# Antibody Fv variants against the carrier domain of tyrocidine synthase 3

The target is the carrier domain of tyrocidine synthase 3 from Brevibacillus parabrevis.

Target sequence: APRNATEQQLAAIWQEVLGVEPIGITDQFFELGGHSLKATLLIAKVYEYMQIELPLNLIFQYPTIEKVADFITHKR

Starting Fv, numbered sequentially along each chain: VH: QVQLVQSGAEVKKPGASVKVSCKAFGYTFTDYEIHWVRQAPGQGLEWVGWIFPYVGETNYAQKFQGRVTMTRDTSISTAYMELSRLRSDDTAVYYCARLTTVPLGFDIWGQGTMVTVSS VL: DIQMTQSPSSVSASVGDRVTIACRASESVGTILNWYQQRPGKAPQLLIYAAKRLHSGVPSRFSGSGSGTDFTLTINSLQPEDFATYYCQQIKDDPLTFGGGTKLEIK

Computed backbone of the complex, before any changes:
């Protein structure tokens, strides 16, 4: 379950892109039906909704909401 | 300057294969998907598939499944599309294009490669 | 597969005219809808993304609108360089699909 606002926003975006509910913060993006195009859409929506520009390869390195949220928090 | 430069025109006979290259300049090749789009003479745009150079993952339009192979060589920033068992209705200009996230779209296209299939 | 239908397939117009091109998706694509301009013998160029956002360097006489299934591209005060073919495209889902194109010709 999302533990903070960043994880909540990411979970909503992940659910929108993947069409899957519910999504846990440790669920693997690529095991839920993700692939490179869906990751591209995810990154575009993160920029649109959160004003944060992430590289596409980040999702391949950190394929969970928890890890992406940690990346965003620690980059500050 | 960000650009995609494609290999030259090809003339092939039915049953042959063609491999088109697409070399990236001015950006990190592995950061973005490369999509392939073709356009038969006088016709519209038809999506063929994509490759993500970072991991080499691909996805192809069902129409081309089994006949198209997309690869890349990250050491020379080049993507490839190979189409086999060519038919006359494969005659088209083949474009590569980069898919970016901001903007979400094909912001840079190669100049196109004419592939003519005739007996 | 999401089918994209453009209308009209061609339009004749004069410099200075307002032209509207429609694009309809067979199912909702939200705002993940792009417009491309293609001049004869050239690769397509990104014109509008996210249904309404102008790509860098695109003149303000171009505008896009719509969401869901119905989209429009509008050219205000048509210029000679705008005579080209225009394509809509959805990127919401594989396979990516384009509209059939709208050829804009000088009257």
């Amino acid at each position: 379950a999302p533990r903070n606002a960043t994880e909540q926003q990411l979970a909503a975006i992940w659910q929108e892109v993947l069409g899957v509910e519910p999504i846990g913060i440790t669920d693997q993006f690529f095991e839920l039906g993700g692939h490179s195009l869906k990751a591209t859409l995810l990154i575009a929506k993160v920029y649109e909704y959160m004003q944060i520009e992430l590289p596409l390869n980040l999702i391949f390195q950190y394929p969970t909401i928890e890890k992406v949220a940690d990346f965003i928090t620690h980059k500050r | 300057q960000v650009q995609l430069v494609q290999s030259g025109a090809e003339v092939k006979k039915p049953g042959a294969s063609v491999k088109v290259s697409c070399k990236a300049f001015g950006y990190t090749f592995t950061d973005y998907e490369i999509h392939w789009v073709r356009q038969a003479p006088g016709q519209g745009l038809e999506w063929v598939g994509w490759i993500f150079p970072y991991v080499g993952e691909t996805n192809y339009a069902q129409k081309f499944q089994g006949r198209v192979t997309m690869t890349r060589d990250t050491s020379i920033s080049t993507a490839y599309m190979e189409l086999s068992r060519l038919r006359s209705d494969d005659t088209a200009v083949y474009y590569c294009a980069r898919l970016t996230t901001v903007p979400l779209g094909f912001d840079i296209w190669g100049q196109g490669t004419m592939v003519t299939v005739s007996s | 597969d999401i089918q994209m239908t453009q209308s009209p397939s061609s339009v004749s117009a004069s410099v200075g005219d307002r032209v509207t091109i429609a694009c309809r998706a067979s199912e909702s694509v939200g705002t993940i809808l792009n417009w491309y301009q293609q001049r004869p013998g050239k690769a397509p160029q990104l014109l509008i993304y996210a249904a309404k956002r102008l790509h860098s360097g695109v003149p303000s006489r171009f505008s896009g609108s719509g969401s869901g299934t119905d989209f429009t591209l509008t050219i205000n005060s048509l210029q000679p360089e705008d005579f080209a073919t225009y394509y809509c495209q959805q990127i919401k889902d594989d396979p990516l699909t384009f509209g059939g194109g709208t050829k804009l010709e000088i009257k």

All structures and outcomes described here are computed predictions, and none has been measured.

1. The first candidate is light-chain D94→N, at a residue that only grazes target H35 and L37. Predicted binding is preserved in this mutant, and the starting design stays in place. The asparagine is just as peripheral, which suggests that the negative charge here matters little.

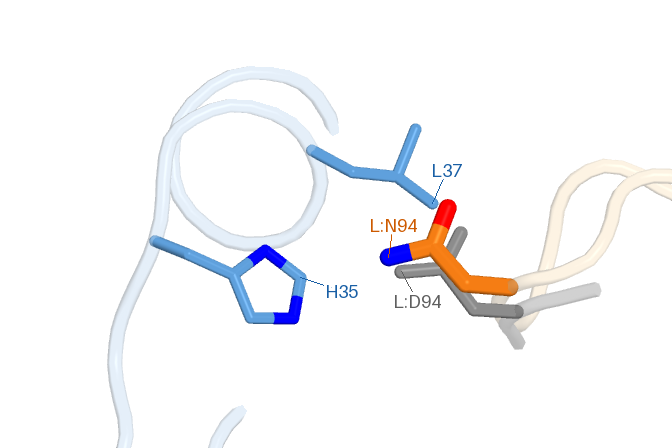
Light-chain D94→N beside target H35 and L37, with the old side chain in gray, the new one in orange and target residues in blue. Only one of the repeated predictions is pictured each time, with dashes for its possible hydrogen bonds; some don't hold up in repeat predictions, and the text doesn't count them.

2. This candidate combines heavy-chain F52→N / light-chain I32→Y. The phenylalanine rests against target S36, L56 and F60, while the isoleucine scarcely reaches target L41 and K45. Modeling suggests a slight gain in affinity, and this becomes the best design so far. N52 gives up the hydrophobic contacts but hydrogen-bonds to target S36, and the larger Y32 lies against target L41 and K45. Either the new bond or the added packing could account for the gain.

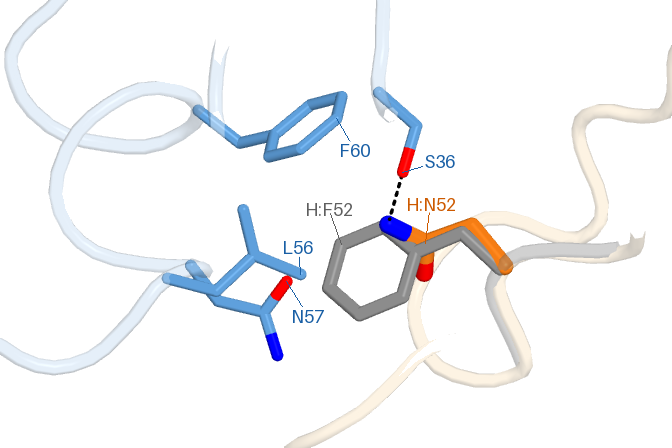
Heavy-chain F52→N with target S36, L56, N57 and F60.

3. Heavy-chain T100→S / T101→P changes one threonine that brushes target T40 and another that sits against target T40, I43 and A44. The variant is predicted to bind about as strongly as the best design so far and is not kept. Serine remains marginal and proline covers the same helical patch, so the hydroxyl at position 101 appears dispensable.

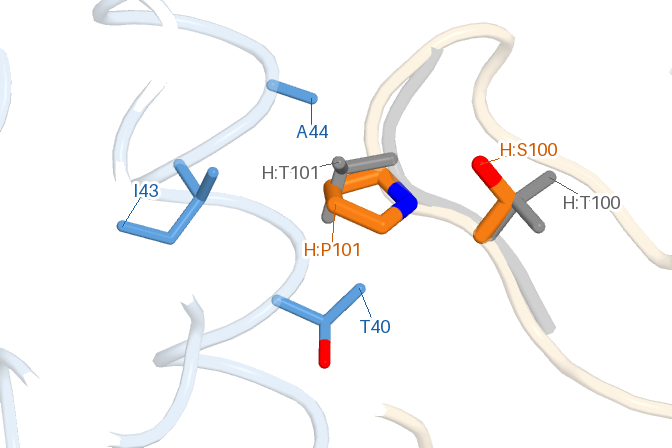
Heavy-chain T100→S / T101→P with target T40, I43 and A44.

4. Light-chain K92→N replaces a lysine in faint contact with target L41. Per the model, binding moves neither up nor down, and the lysine stays. Asparagine makes no more of that contact, so the position seems to contribute little with either side chain.

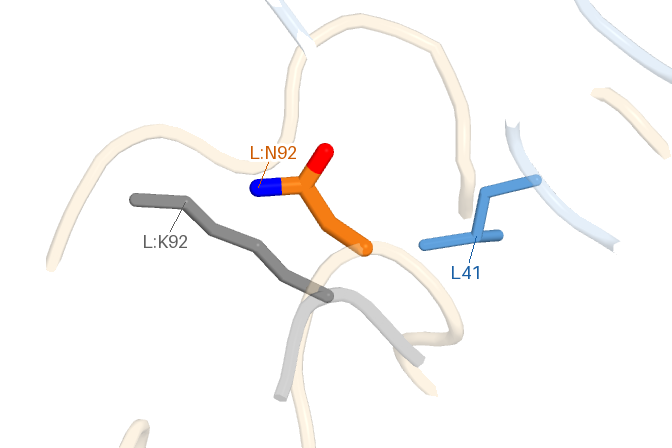
Light-chain K92→N near target L41.

5. Next comes heavy-chain L104→T / light-chain D93→I / light-chain D94→V. L104 contacts target L41 and A44, D93 forms a salt bridge with target K38, and D94 skims target H35 and L37. The expectation is that binding is essentially unchanged, and the set is not adopted. T104 holds only target A44, I93 has no stable partner, and V94 stays peripheral. A new salt bridge between light-chain R53 and target E48 may help offset the losses.

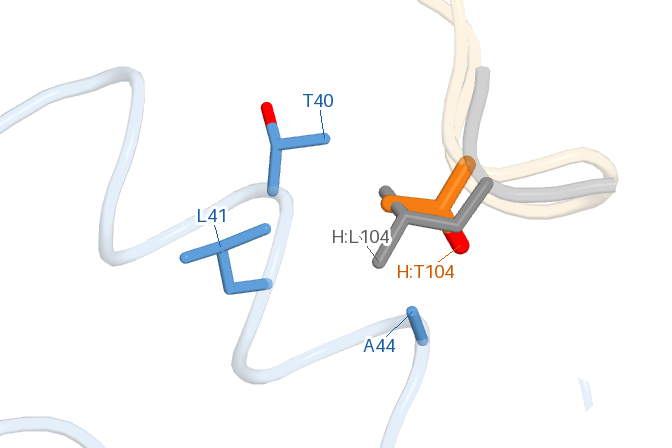
Heavy-chain L104→T with target T40, L41 and A44.

6. Heavy-chain Y54→T / heavy-chain V55→G / light-chain Y32→Q alters two loops. Y54 touches target N57 and hydrogen-bonds to Q61, V55 meets target F60, and Y32 covers target L41 and K45. Predicted binding is greatly diminished in this mutant, which is set aside. The model cannot place the antibody reliably, so there are no new contacts to interpret. Removing two rings and a valine plausibly strips away too much packing surface.

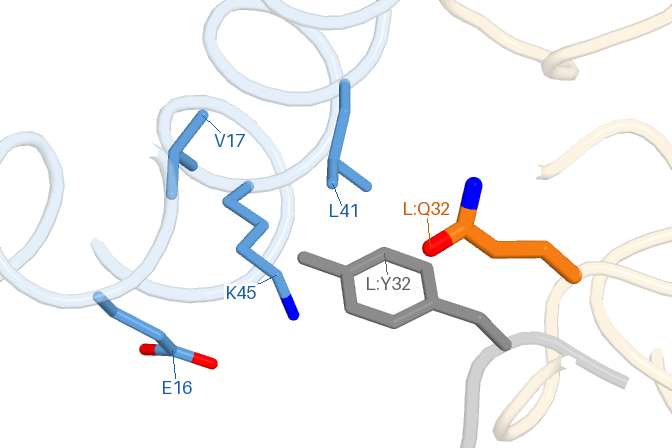
Light-chain Y32→Q with target E16, V17, L41 and K45.

7. Heavy-chain N52→T / V102→F replaces the asparagine bonded to target S36 and a valine resting on target Y47. Modeling suggests a large loss of affinity, and neither substitution is kept. F102 reaches target I43, Y47, E53 and L54, but T52 trades the S36 bond for contact with target F60. Heavy-chain E33 also loses its bond to the target L37 backbone. The bulkier ring may shift the antibody, or the lost bonds may simply outweigh the extra packing.

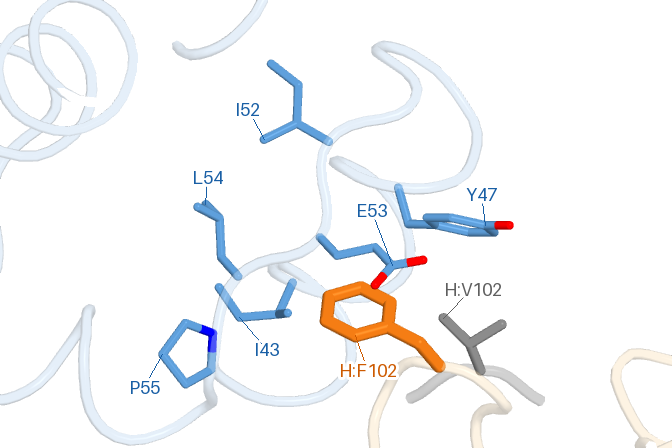
Heavy-chain V102→F among target I43, Y47, E53 and L54.

8. In heavy-chain W50→Y / light-chain L96→Y, the original tryptophan spans target H35, S36 and L37, and the leucine also meets L37. The variant is predicted to bind less strongly and is dropped. Both tyrosines touch target L37, and Y50 keeps S36 but not H35. Heavy-chain T101 and L104 lose target A44 and L41, respectively, hinting that the new pair of rings disturbs the fit along the helix.

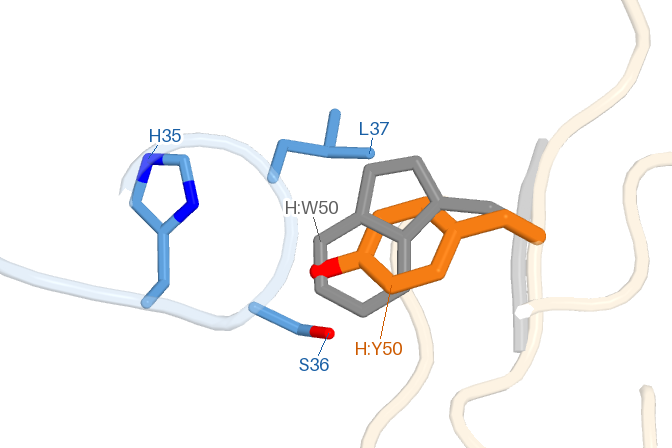
Heavy-chain W50→Y with target H35, S36 and L37.

9. Heavy-chain N52→D / Y54→F / V55→I makes conservative changes to residues that contact target S36, N57 and Q61, and F60, respectively. Per the model, binding moves sharply downward from the best design so far, which stands. D52 still bonds to target S36, F54 lies against target N57 and F60 without the Q61 bond, and I55 keeps F60. These similar contacts do not explain so large a drop, though partly burying a new charge near heavy-chain E33 and E57 could be costly.

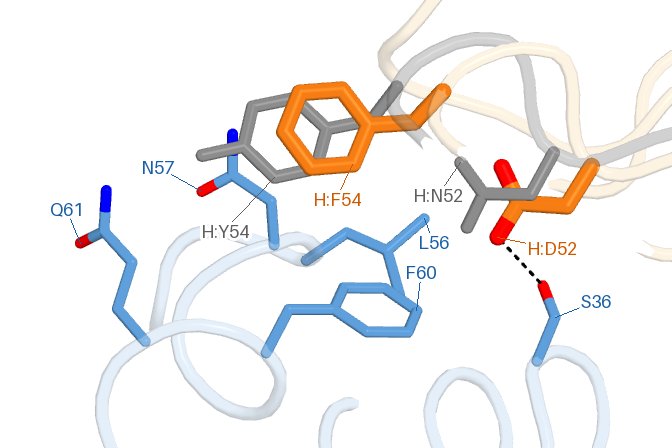
Heavy-chain N52→D / Y54→F with target S36, N57, F60 and Q61.

10. This candidate carries heavy-chain D31→G / heavy-chain T101→P / light-chain D94→N. D31 grazes target L56 and N57, T101 sits on target T40, I43 and A44, and D94 brushes target H35 and L37. The combination is expected to strengthen binding and becomes the best design so far. Each new residue keeps its predecessor's contacts, while heavy-chain Y54 gains target F60. That contact also appears in neutral candidates, so it does not explain the gain. Only the glycine is previously untried, but it may depend on its companions.

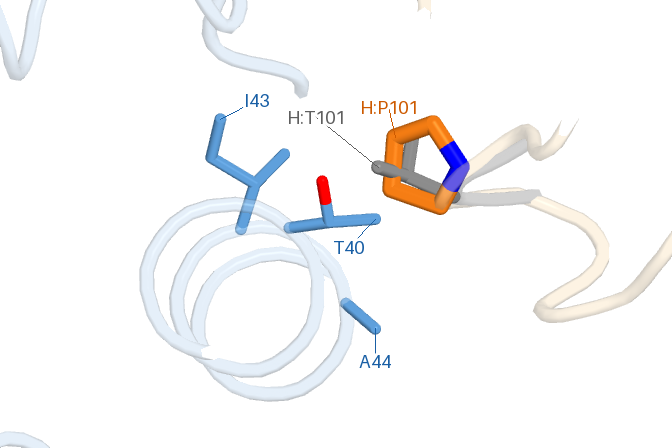
Heavy-chain T101→P against target T40, I43 and A44.

11. The substitutions here are heavy-chain G31→V / heavy-chain Y54→H / light-chain R53→A. G31 lies at the fringe of target L56 and N57, Y54 contacts target N57 and F60 and bonds to Q61, and R53 just reaches target E48. The mutant's predicted binding is diminished, and it is not kept. V31 remains marginal, H54 retains the packing without the Q61 bond, and A53 has no lasting contact. A smaller, more polar ring or the missing positive charge could be responsible.

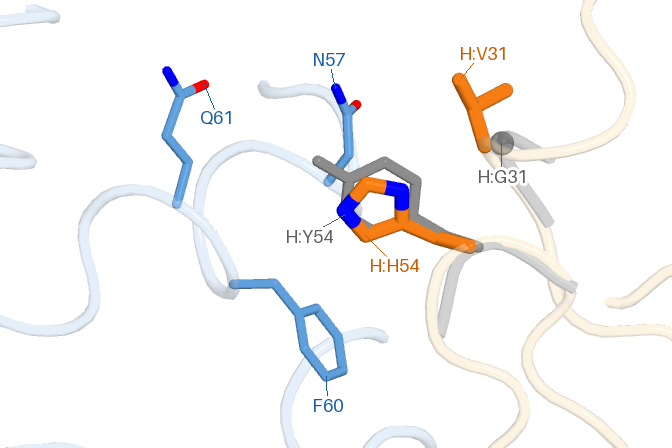
Heavy-chain G31→V / Y54→H with target N57, F60 and Q61.

12. Heavy-chain P101→H / light-chain N94→D replaces the proline on target T40, I43 and A44 and restores the aspartate near target H35 and L37. Modeling suggests that the antibody loses affinity, so both substitutions are left behind. H101 gains a hydrogen bond to target E53 but leaves T40, while D94 stays peripheral. A polar ring may suit this largely nonpolar patch less well, although its effect is not isolated.

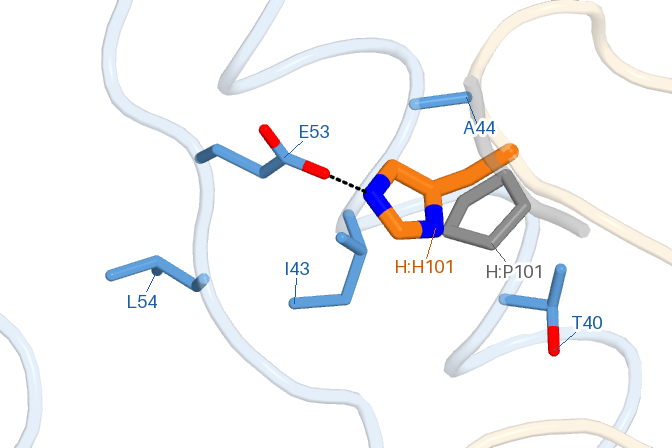
Heavy-chain P101→H with target T40, I43, A44 and E53.

13. Light-chain D93→Y / N94→L changes two residues that skim target L37, the second also skimming H35. The variant is expected to bind slightly less strongly and is not adopted. Y93 finds no stable partner, and L94 settles against target H35 and L37 as heavy-chain W50 loses L37. The leucine may be competing for surface that the tryptophan already covers.

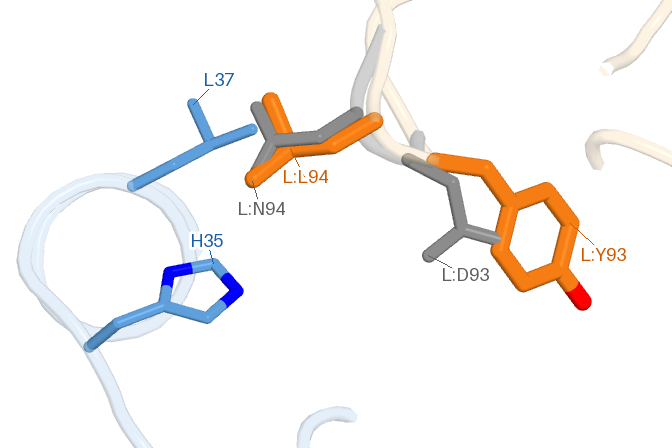
Light-chain D93→Y / N94→L near target H35 and L37.

14. Heavy-chain E33→L replaces a glutamate that touches target S36 and hydrogen-bonds both to it and to the L37 backbone. Per the model, binding moves upward, making this the best design so far. Leucine fits against target S36 and L37, and heavy-chain E57 adds a hydrogen bond to S36. A likely explanation is that the glutamate's bonds do not repay the cost of taking its charge out of water, whereas leucine fills the space without that penalty.

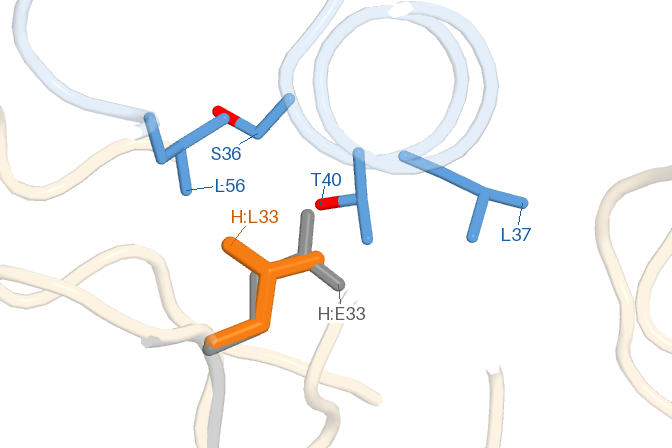
Heavy-chain E33→L with target S36, L37, T40 and L56.

15. Heavy-chain L33→T / Y54→D / L99→Y involves all three heavy-chain binding loops. L33 contacts target S36 and L37, Y54 covers target N57 and F60, and L99 meets target T40. The set is expected to weaken binding and is discarded. Y99 adds target L37, but T33 and D54 are left with only glancing contacts. The shorter, more polar side chains probably surrender more packing than the tyrosine supplies.

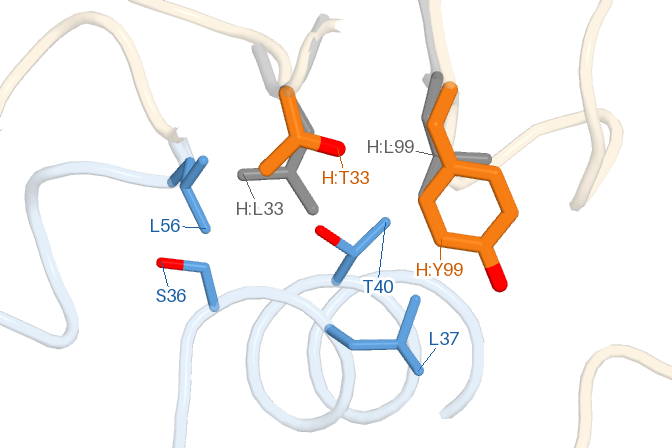
Heavy-chain L33→T / L99→Y with target S36, L37, T40 and L56.

16. Heavy-chain P101→M puts a flexible side chain in place of the proline on target T40, I43 and A44. Computed binding is preserved in the mutant, and proline stays. Methionine keeps target T40 and I43 and exchanges A44 for L56, suggesting that nonpolar coverage matters more here than proline's rigidity.

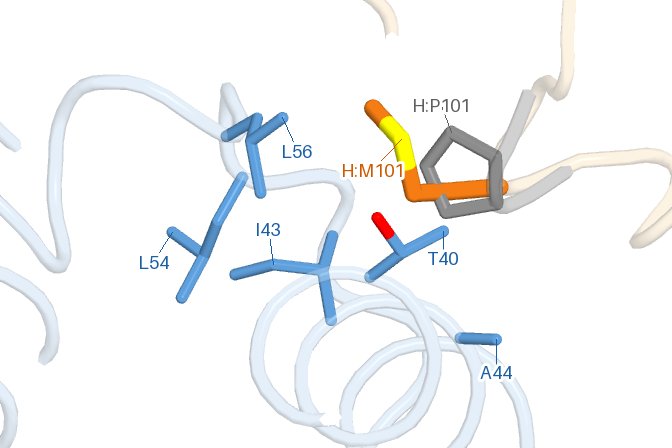
Heavy-chain P101→M with target T40, I43, A44 and L56.

17. Heavy-chain G31→D / T100→D / D107→R redistributes charge. G31 brushes target L56 and N57, T100 grazes target T40, and D107 has no consistent contact. Modeling suggests that the antibody retains its affinity, and the best design so far is unchanged. Both new aspartates remain marginal and the arginine does not engage the target, so these charges can probably stay solvated.

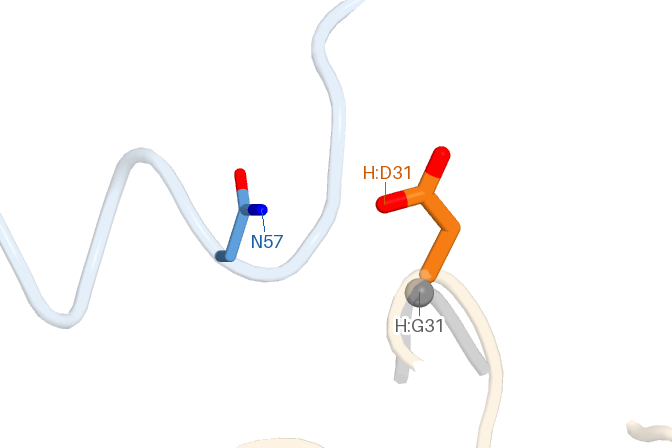
Heavy-chain G31→D near target N57.

18. In heavy-chain W50→F / N52→V / L104→F, the tryptophan starts on target S36 and L37, the asparagine bonds to S36, and the leucine lies on target L41 and A44. The variant is predicted to bind far less strongly and is not kept. F50 hardly reaches target S36, V52 contacts target F60 instead, and F104 shifts to target L37, T40 and L41. Heavy-chain E57 also loses its hold on target H35 and S36. The unraveling of contacts around S36 is the likeliest cause, though no single substitution can be blamed.

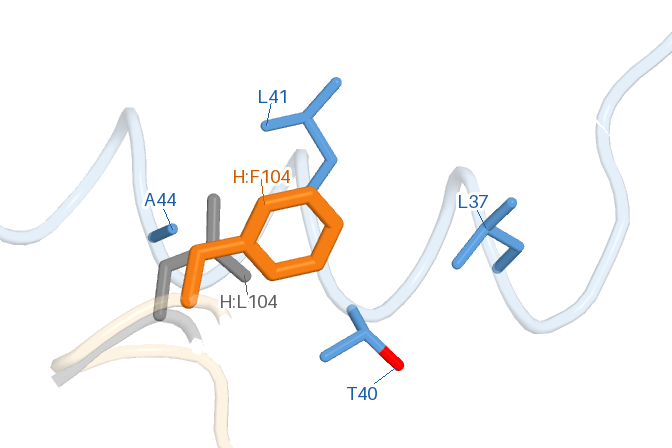
Heavy-chain L104→F with target L37, T40, L41 and A44.

The best design overall is candidate 14, which is predicted to bind far better than the start. It carries heavy-chain D31→G / E33→L / F52→N / T101→P and light-chain I32→Y / D94→N.

Final sequence: VH: QVQLVQSGAEVKKPGASVKVSCKAFGYTFTGYLIHWVRQAPGQGLEWVGWINPYVGETNYAQKFQGRVTMTRDTSISTAYMELSRLRSDDTAVYYCARLTPVPLGFDIWGQGTMVTVSS VL: DIQMTQSPSSVSASVGDRVTIACRASESVGTYLNWYQQRPGKAPQLLIYAAKRLHSGVPSRFSGSGSGTDFTLTINSLQPEDFATYYCQQIKDNPLTFGGGTKLEIK

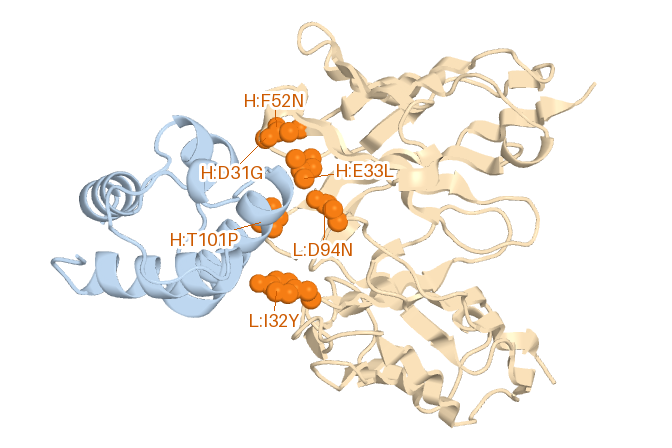
The final complex, with the target in pale blue, the antibody in pale orange and side chains that differ from the start as orange spheres.

The predictions favor a binder that surrounds target S36 and L37 with hydrophobic packing and well-placed hydrogen bonds. Heavy-chain L33 and W50 supply the packing, while heavy-chain N52 and E57 bond to S36. Leucine over glutamate at position 33 is the only gain traced to a single substitution. A neutral amide appears best at position 52, since candidates with threonine, aspartate or valine there all fare far worse, though each carries other changes.

Along the target helix from T40 to Y47, the favored side chains are nonpolar and moderate in size: heavy-chain L99, P101, V102 and L104, with methionine serving about equally at 101. On one flank, heavy-chain Y54 offers an aromatic ring to target N57 and F60, supported by V55. On the other, light-chain Y32 covers target L41 and K45, and light-chain R53 pairs with target E48.

The predictions argue against shrinking the aromatics at heavy-chain 50 and 54 or light-chain 32, and against acidic residues at heavy-chain 33 or 52. Candidates that add aromatic rings at heavy-chain 99, 101, 102 or 104 gain contacts yet lose predicted affinity, always alongside other substitutions. Peripheral positions, such as heavy-chain 31, 100 and 107 and light-chain 92 and 94, appear to tolerate changes in charge.